The starting design was a 74-residue minibinder that laid its third and fourth helices against a response regulator receiver protein from Sporomusaceae.

Target sequence: MAKVRILVVDDSPFIHKAVARFFENDEKFEIVGSAYNGKEGSAMYFELKPDVVIMDIVMPIMDGLAAAQEILSKDSQARIIIQSGMQDDELVKKARQMGIKEFILKPVKEGELKKIISALVYNR

Starting binder: MSEEEKYKEIVKNFVEKNLSPESAKIIKEIVEGVLEPDWRERMKEAAEKVPDDEYEPNDVIQDMLKFMQRKLSQ

Structure prediction before any mutation:
């Protein structure tokens, strides 16, 4: 059975290590790419064609909203989960206005992340 | 207390509360230098040294540093 393929887009080295640990030896999910800014993340989305993107909202070079917009403009079926901190309310509002429905508050917890990914992939 | 000192104290308190003493020593040095251009590279280096059960709180700390940098650079 094919695993759910996940792209992580975040400038933080800690989130990439945390998510790699969460999915180590997981039978249902796998990390297929790691991008450290929105420009790299958008490019990797189209190169890797992941099932889900976990996208940080604040990043250098290109932020998560700009990256999500670029992805959605070319693939309206993209499944994007936005990660936000406590101070990101205005950016979260903008993401919702773009049609993004899946958000996770930092710190990202393994159980919550797996539930959101499962819902997004299996709940069309 | 200056705006810079207030923000740094908030972040350092979070560091003390959520990280081991060894990790906290490393991360507090980076907090002191958040206005220097290399702080993200220093966090990247620190990520190789901290225990794996501290990745999540350190991701929060990274977000706090990004917020602080934006506010103090205005």
């Amino acid at each position: 059975m094919a695993k759910v393929r996940i792209l992580v887009v975040d400038d933080s080295p800690f989130i990439h290590k945390a998510v790699a640990r969460f999915f180590e030896n997981d039978e249902k999910f796998e990390i297929v790419g790691s991008a450290y800014n929105g420009k790299e993340g958008s490019a990797m989305y189209f190169e890797l064609k992941p099932d889900v993107v976990i996208m940080d909202i604040v990043m250098p070079i290109m932020d998560g909203l700009a990256a999500a917009q670029e992805i959605l403009s070319k693939d309206s079926q993209a499944r994007i989960i936005i990660q936000s901190g406590m101070q990101d309310d205005e950016l979260v509002k903008k993401a919702r206005q773009m049609g993004i429905k899946e958000f996770i508050l930092k710190p990202v917890k393994e159980g919550e992340l797996k539930k959101i990914i499962s819902a997004l992939v299996y709940n069309r | 207390m200056s705006e810079e000192e207030k923000y740094k104290e908030i972040v350092k308190n979070f560091v003390e509360k959520n990280l081991s003493p060894e990790s906290a020593k490393i991360i507090k040095e980076i907090v002191e230098g958040v206005l220097e251009p290399d702080w993200r590279e220093r966090m990247k280096e620190a990520a190789e040294k901290v225990p794996d059960d501290e990745y999540e709180p350190n991701d929060v700390i990274q977000d706090m540093l990004k917020f602080m940098q934006r506010k103090l650079s205005q």

The structures were computed, and every effect on binding was a judgment drawn from a model's assessment of the predicted interface, with nothing measured.

Binder residues M43, A47, V50, Y55 and N58 gathered around target F14. Salt bridges flanked this patch: binder R40 and K66 reached target D11, binder E48 and D52 met target K17 and R21, respectively, and binder D59 paired with target K106.

The first variant, Q62->H, replaced a fourth-helix glutamine that rested on target S12. Computed binding went up, and this became the working design. The histidine touched target D11 as well as S12, suggesting that a ring covered this loop better.

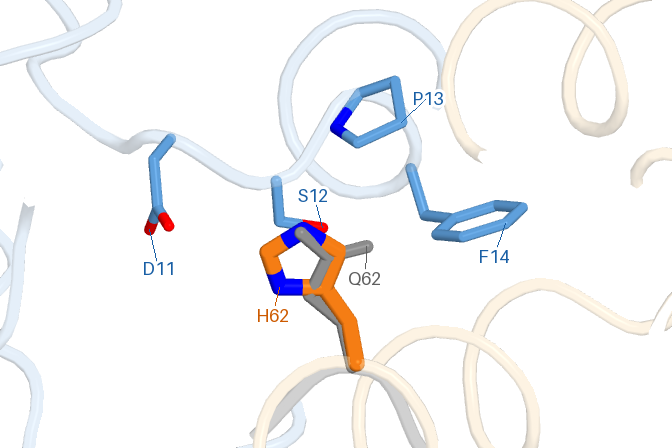
Q62->H beside target D11 and S12, with the old side chain gray, the new one orange and target residues blue. These views use one predicted model apiece and draw its polar contacts as dashes; the text counts only contacts that most of the models share.

D59->S shortened the fourth-helix aspartate that hydrogen-bonded to target S12. It was predicted to impair binding. Serine lay against target I15 without making that bond, probably for lack of reach.

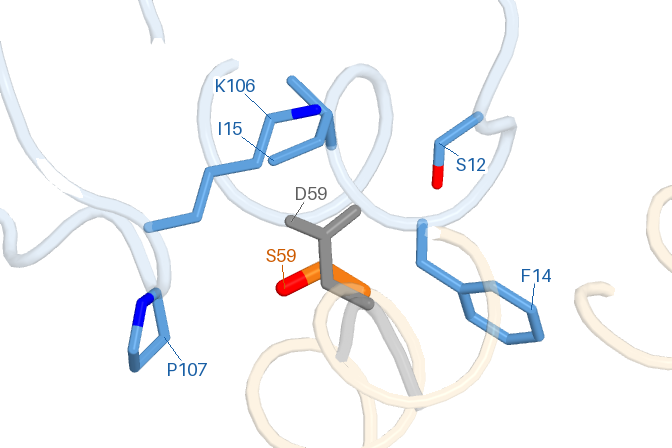
D59->S with target S12, I15 and K106.

K44->L, V50->A and E56->Y came together. Binder K44 had touched target P13 and Y36, loop residue V50 had grazed target F14 and K17, and E56 had leaned on target P107. Computed binding fell sharply. The tyrosine spread across target I15, F22 and K106 through V108, but the binder shifted and its Y55 left target F14 and I15. The new packing may have come at the expense of the existing fit.

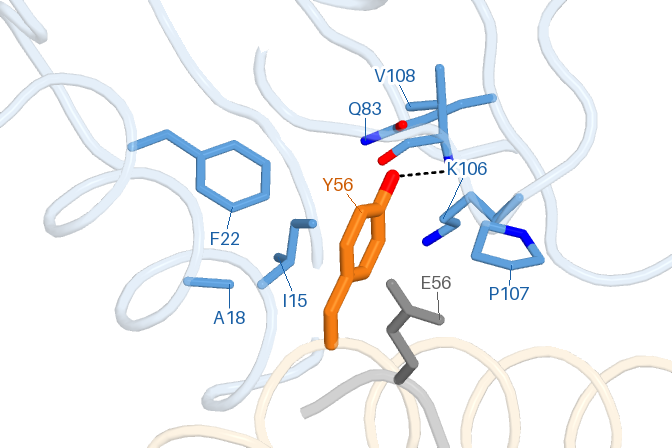
E56->Y among target I15, F22, P107 and V108.

The next variant combined M43->Q, D52->N and K66->L. Binder M43 had sat on target F14, D52 had paired with target K17 and R21, and K66 had bridged target D11 and D56 while bonding to the backbone of target V58. The set was predicted to impair binding severely. The binder could no longer be placed reliably, plausibly because a nonpolar contact and charges at both ends were disturbed at once.

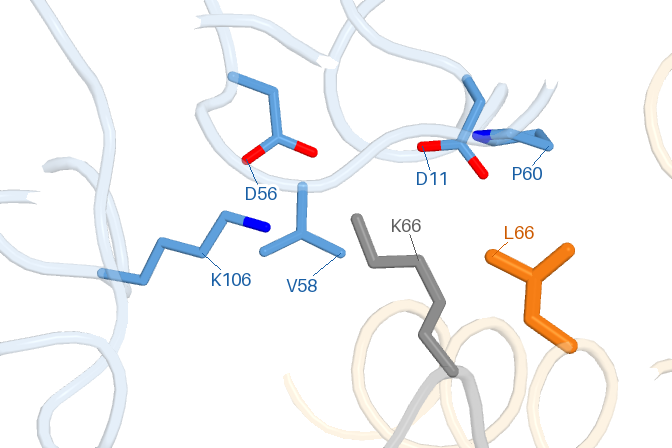
K66->L near target D11, D56 and V58.

H62->N exchanged the ring lying on target D11 and S12 for a small amide. Computed binding dropped a long way. Asparagine kept the S12 contact and even hydrogen-bonded to target D11, so ring packing seemed to matter more here than a hydrogen bond alone.

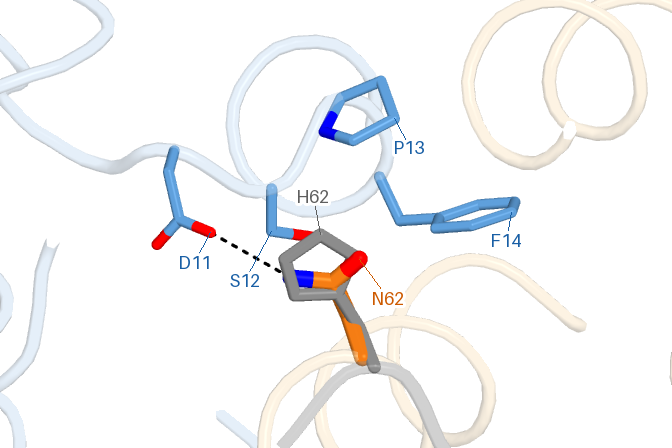
H62->N alongside target D11 and S12.

R40->M, D52->N and K66->R altered three charged positions. Binder R40 had engaged target D11 and P60, D52 the target's K17 and R21, and K66 the target's D11, D56 and V58. Computed binding went down steeply. No dependable pose emerged; keeping a positive charge at binder position 66 was not enough, though the individual effects could not be separated.

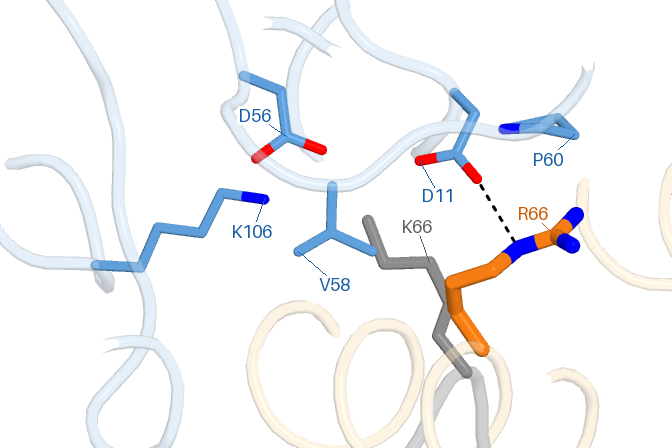
K66->R with target D11, D56, V58 and P60.

V60->Y enlarged a fourth-helix valine that sat against target P107. The substitution was predicted to impair binding. Tyrosine found no lasting contact, and binder Y55 lost its hydrogen bond to the backbone of target V108. The ring was probably too large for the valine's place.

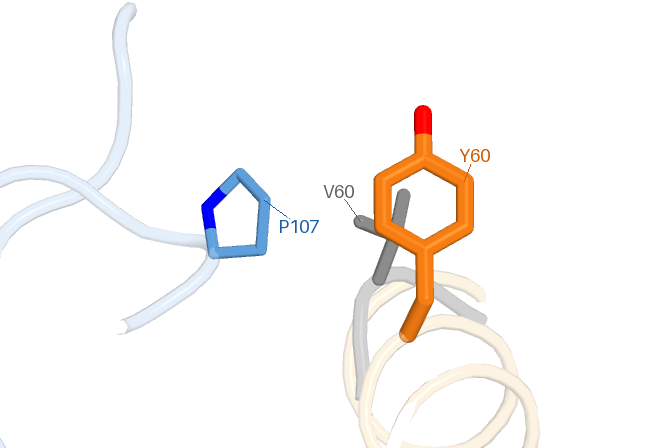
V60->Y next to target P107.

In the third helix, A47->I replaced an alanine nestled against target P13 and F14, its backbone bonded to target K17. Computed binding went down markedly. Isoleucine touched the same residues, but binder R40 lost target P60 and binder K44 lost target Y36, as though the branched side chain had nudged the helix away.

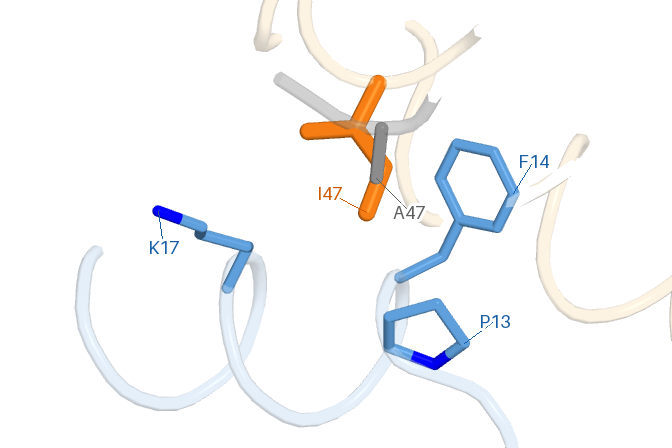
A47->I facing target P13, F14 and K17.

R40->F removed the third-helix arginine that paired with target D11 and lay on target P60. This alone was predicted to impair binding greatly. The binder's placement became uncertain, suggesting that it needed a flexible, positive side chain beside this acidic loop.

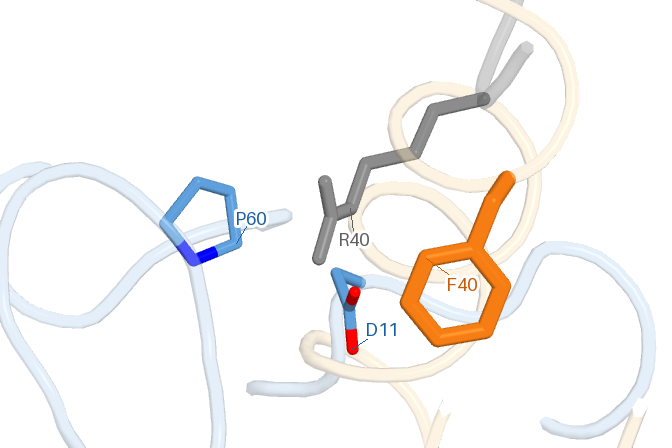
R40->F overlaid on the earlier design's pose, with target D11 and P60.

A47->E, D52->F and K66->R changed the alanine on target P13 and F14, the aspartate paired with target K17 and R21, and the lysine bridging target D11 and D56. A large fall in computed binding followed. With no trustworthy pose, the cause stayed open, although crowding at binder position 47 would fit the isoleucine result.

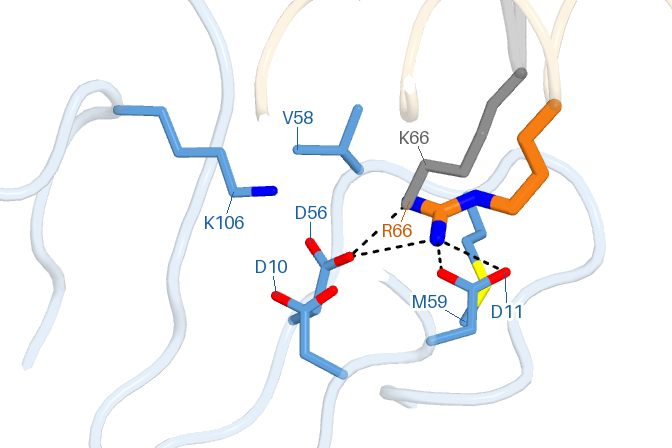
K66->R amid target D10, D11, D56 and V58.

Y55->F, H62->T and R70->V all lay in the fourth helix. Binder Y55 had contacted target F14, I15, A18 and V108, H62 had covered target D11 and S12, and R70 had touched target V58. Together they were predicted to impair binding heavily. Phenylalanine lay on target K17 and A18 without the tyrosine's bond to the V108 backbone, threonine kept only target S12, and valine made no stable contact. Any of these losses could have contributed.

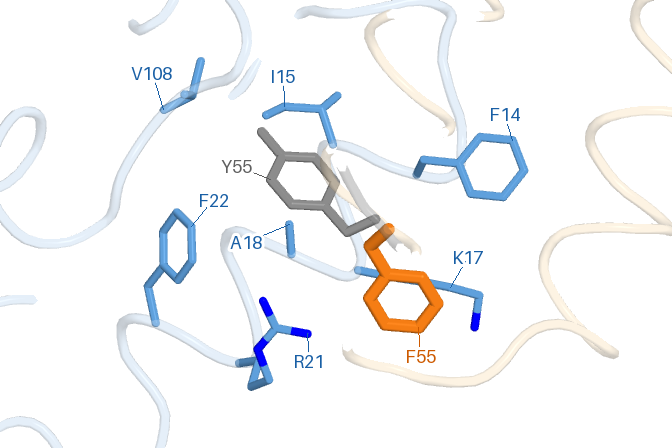
Y55->F with target F14, K17, A18 and V108.

D52->P replaced the aspartate at the start of the fourth helix, which had formed salt bridges with target K17 and R21. Computed binding rose, and the proline joined the working design. It rested against target R21, which also bonded to its backbone, while binder E48 regained target K17. Proline often suits a helix's first turn and may have steadied this one.

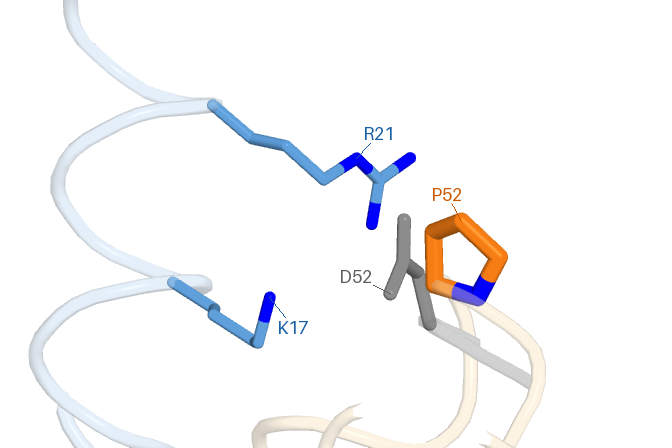
D52->P beside target K17 and R21.

A47->S, N58->A and H62->Y came next. Binder A47 had touched target P13, F14 and K17, N58 had met target F14, and H62 had lain on target D11 and S12. The combination was predicted to improve binding, and all three were carried forward. Serine and alanine kept their predecessors' contacts, while tyrosine stretched along target D11 through F14 and hydrogen-bonded to both the side chain and backbone of D11. That broader fit might explain the gain, but no substitution was tested alone.

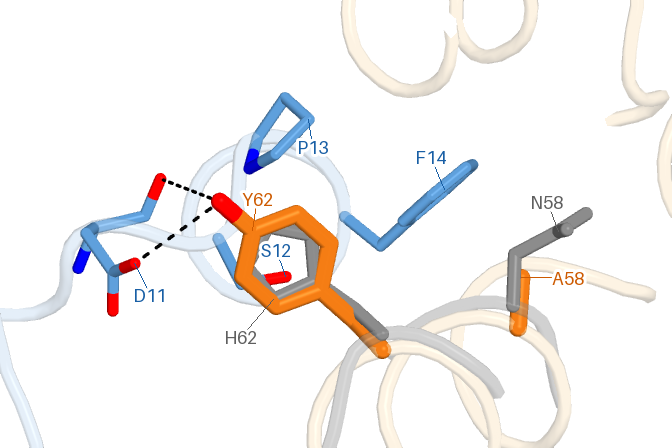
H62->Y and N58->A along target D11, S12, P13 and F14.

E48->H replaced the third-helix glutamate paired with target K17. Computed binding was essentially unchanged, and the working design kept E48. Histidine only brushed the lysine, so that salt bridge appeared dispensable.

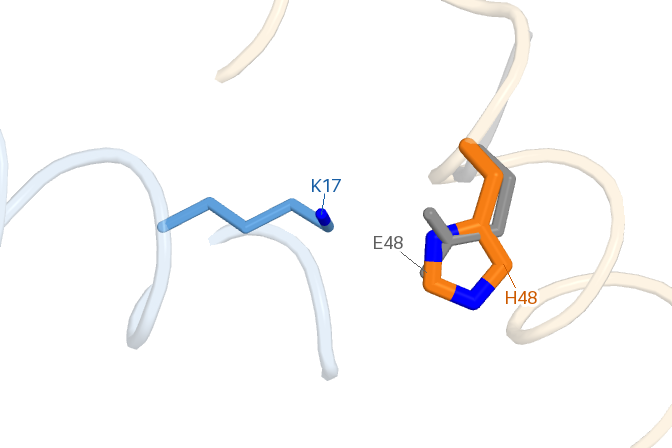
E48->H near target K17.

M43->Y put an aromatic ring in place of the methionine on target F14. Computed binding declined steeply. The new tyrosine still touched F14, but binder Y62 lost both that residue and its bond to the target D11 backbone. The two tyrosines may have competed for room.

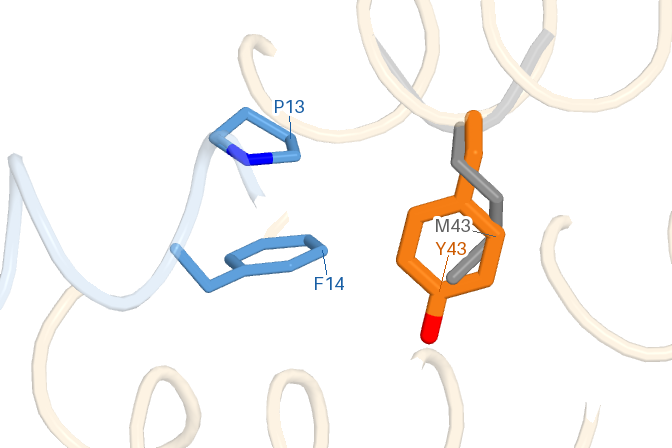
M43->Y with target P13 and F14.

S47->A, V60->M and M68->I changed the serine on target P13, F14 and K17, the valine on target K106 and P107, and a methionine with no consistent target contact. They were predicted to impair binding substantially. Alanine kept the serine's contacts, whereas binder M60 held only target P107 and binder D59 stopped packing against target K106. Extra length at position 60 would echo the tyrosine result there, but the other substitutions could not be excluded.

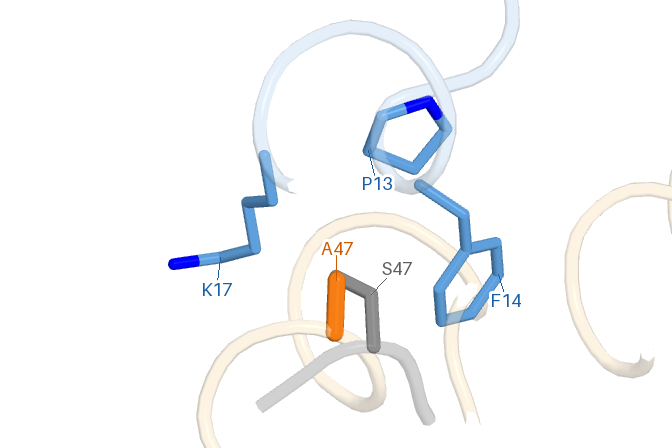
S47->A against target P13, F14 and K17.

Another variant carried Y55->S, E56->A and R70->H. By then binder Y55 lay on target K17, A18 and R21, E56 on target F22, and R70 on target V58, with a salt bridge to target D88. Computed binding went down. Serine touched target F14, K17 and A18, but alanine and histidine offered little, and binder R40 lost its bridge to target D11. Thinner packing and lost charge pairs probably both counted.

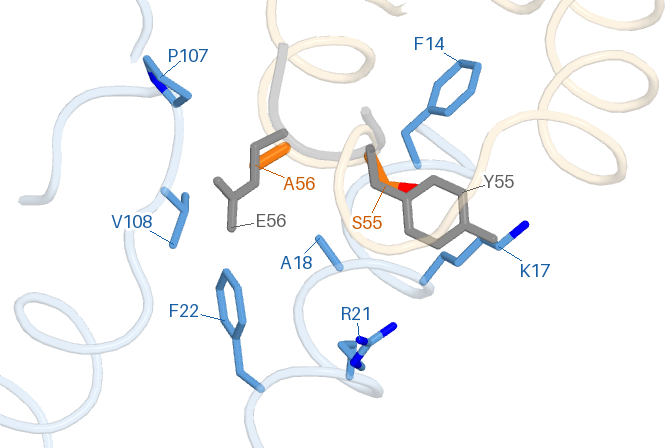
Y55->S and E56->A with target F14, K17, A18 and F22.

S47->W, D63->Q and R70->D replaced the serine against target P13, F14 and K17, an aspartate touching target K106 near the target's acidic D56 and D88, and the arginine paired with D88. The trio was predicted to impair binding drastically. No convincing pose remained. Tryptophan in a tight spot and a new negative charge near target D88 were both plausible causes.

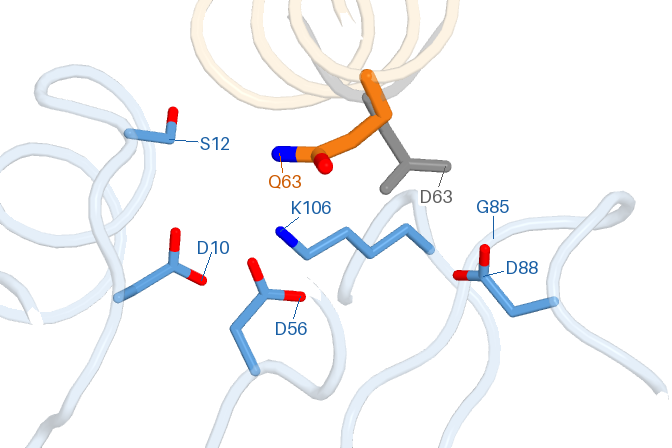
D63->Q among target D56, D88 and K106.

D59->L made a nonpolar residue of the aspartate that bonded to target S12, touched target I15 and paired with target K106. Computed binding fell far. Leucine met target F14 and I15 but made neither polar link. As with serine, the carboxylate seemed to be missed, despite its closeness to target D10.

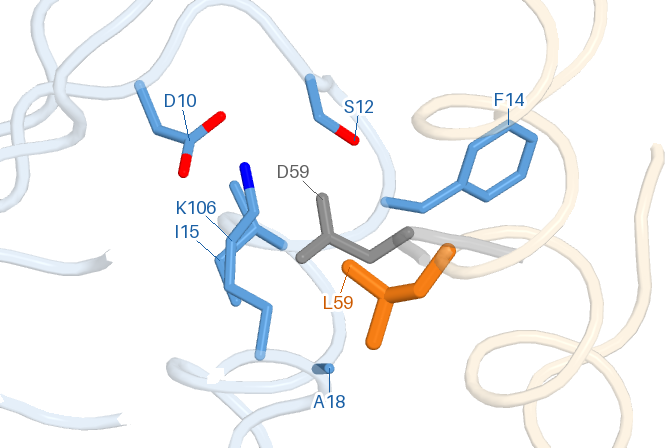
D59->L with target S12, F14, I15 and K106.

The best design overall carried A47->S, D52->P, N58->A and Q62->Y relative to the start. Its interface was confidently modelled and its computed binding much higher.

Final binder: MSEEEKYKEIVKNFVEKNLSPESAKIIKEIVEGVLEPDWRERMKEASEKVPPDEYEPADVIYDMLKFMQRKLSQ

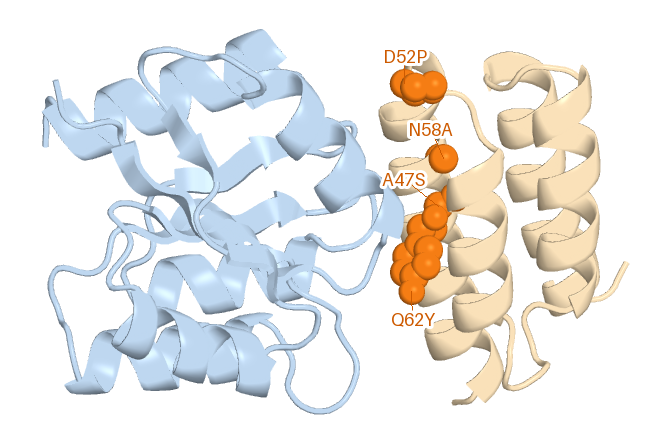
The final complex, with the target pale blue, the binder pale orange and side chains that differ from the start as orange spheres.

The predictions favored a binder that surrounded target F14 without crowding it: flexible methionine at binder position 43, alanine or serine at 47, and a ring at 62, with tyrosine in the best combination. Around that core they favored arginine at 40 for target D11 and aspartate at 59 for target S12 and K106. Lysine at 66 and arginine at 70 also looked well matched to the target's acidic residues, though they were only changed alongside other positions. Proline suited position 52 and compact valine suited 60, while the charge at 48 mattered little. The changes to avoid were added bulk at 43, 47 or 60, a small polar residue at 62, and loss of the charges at 40 and 59.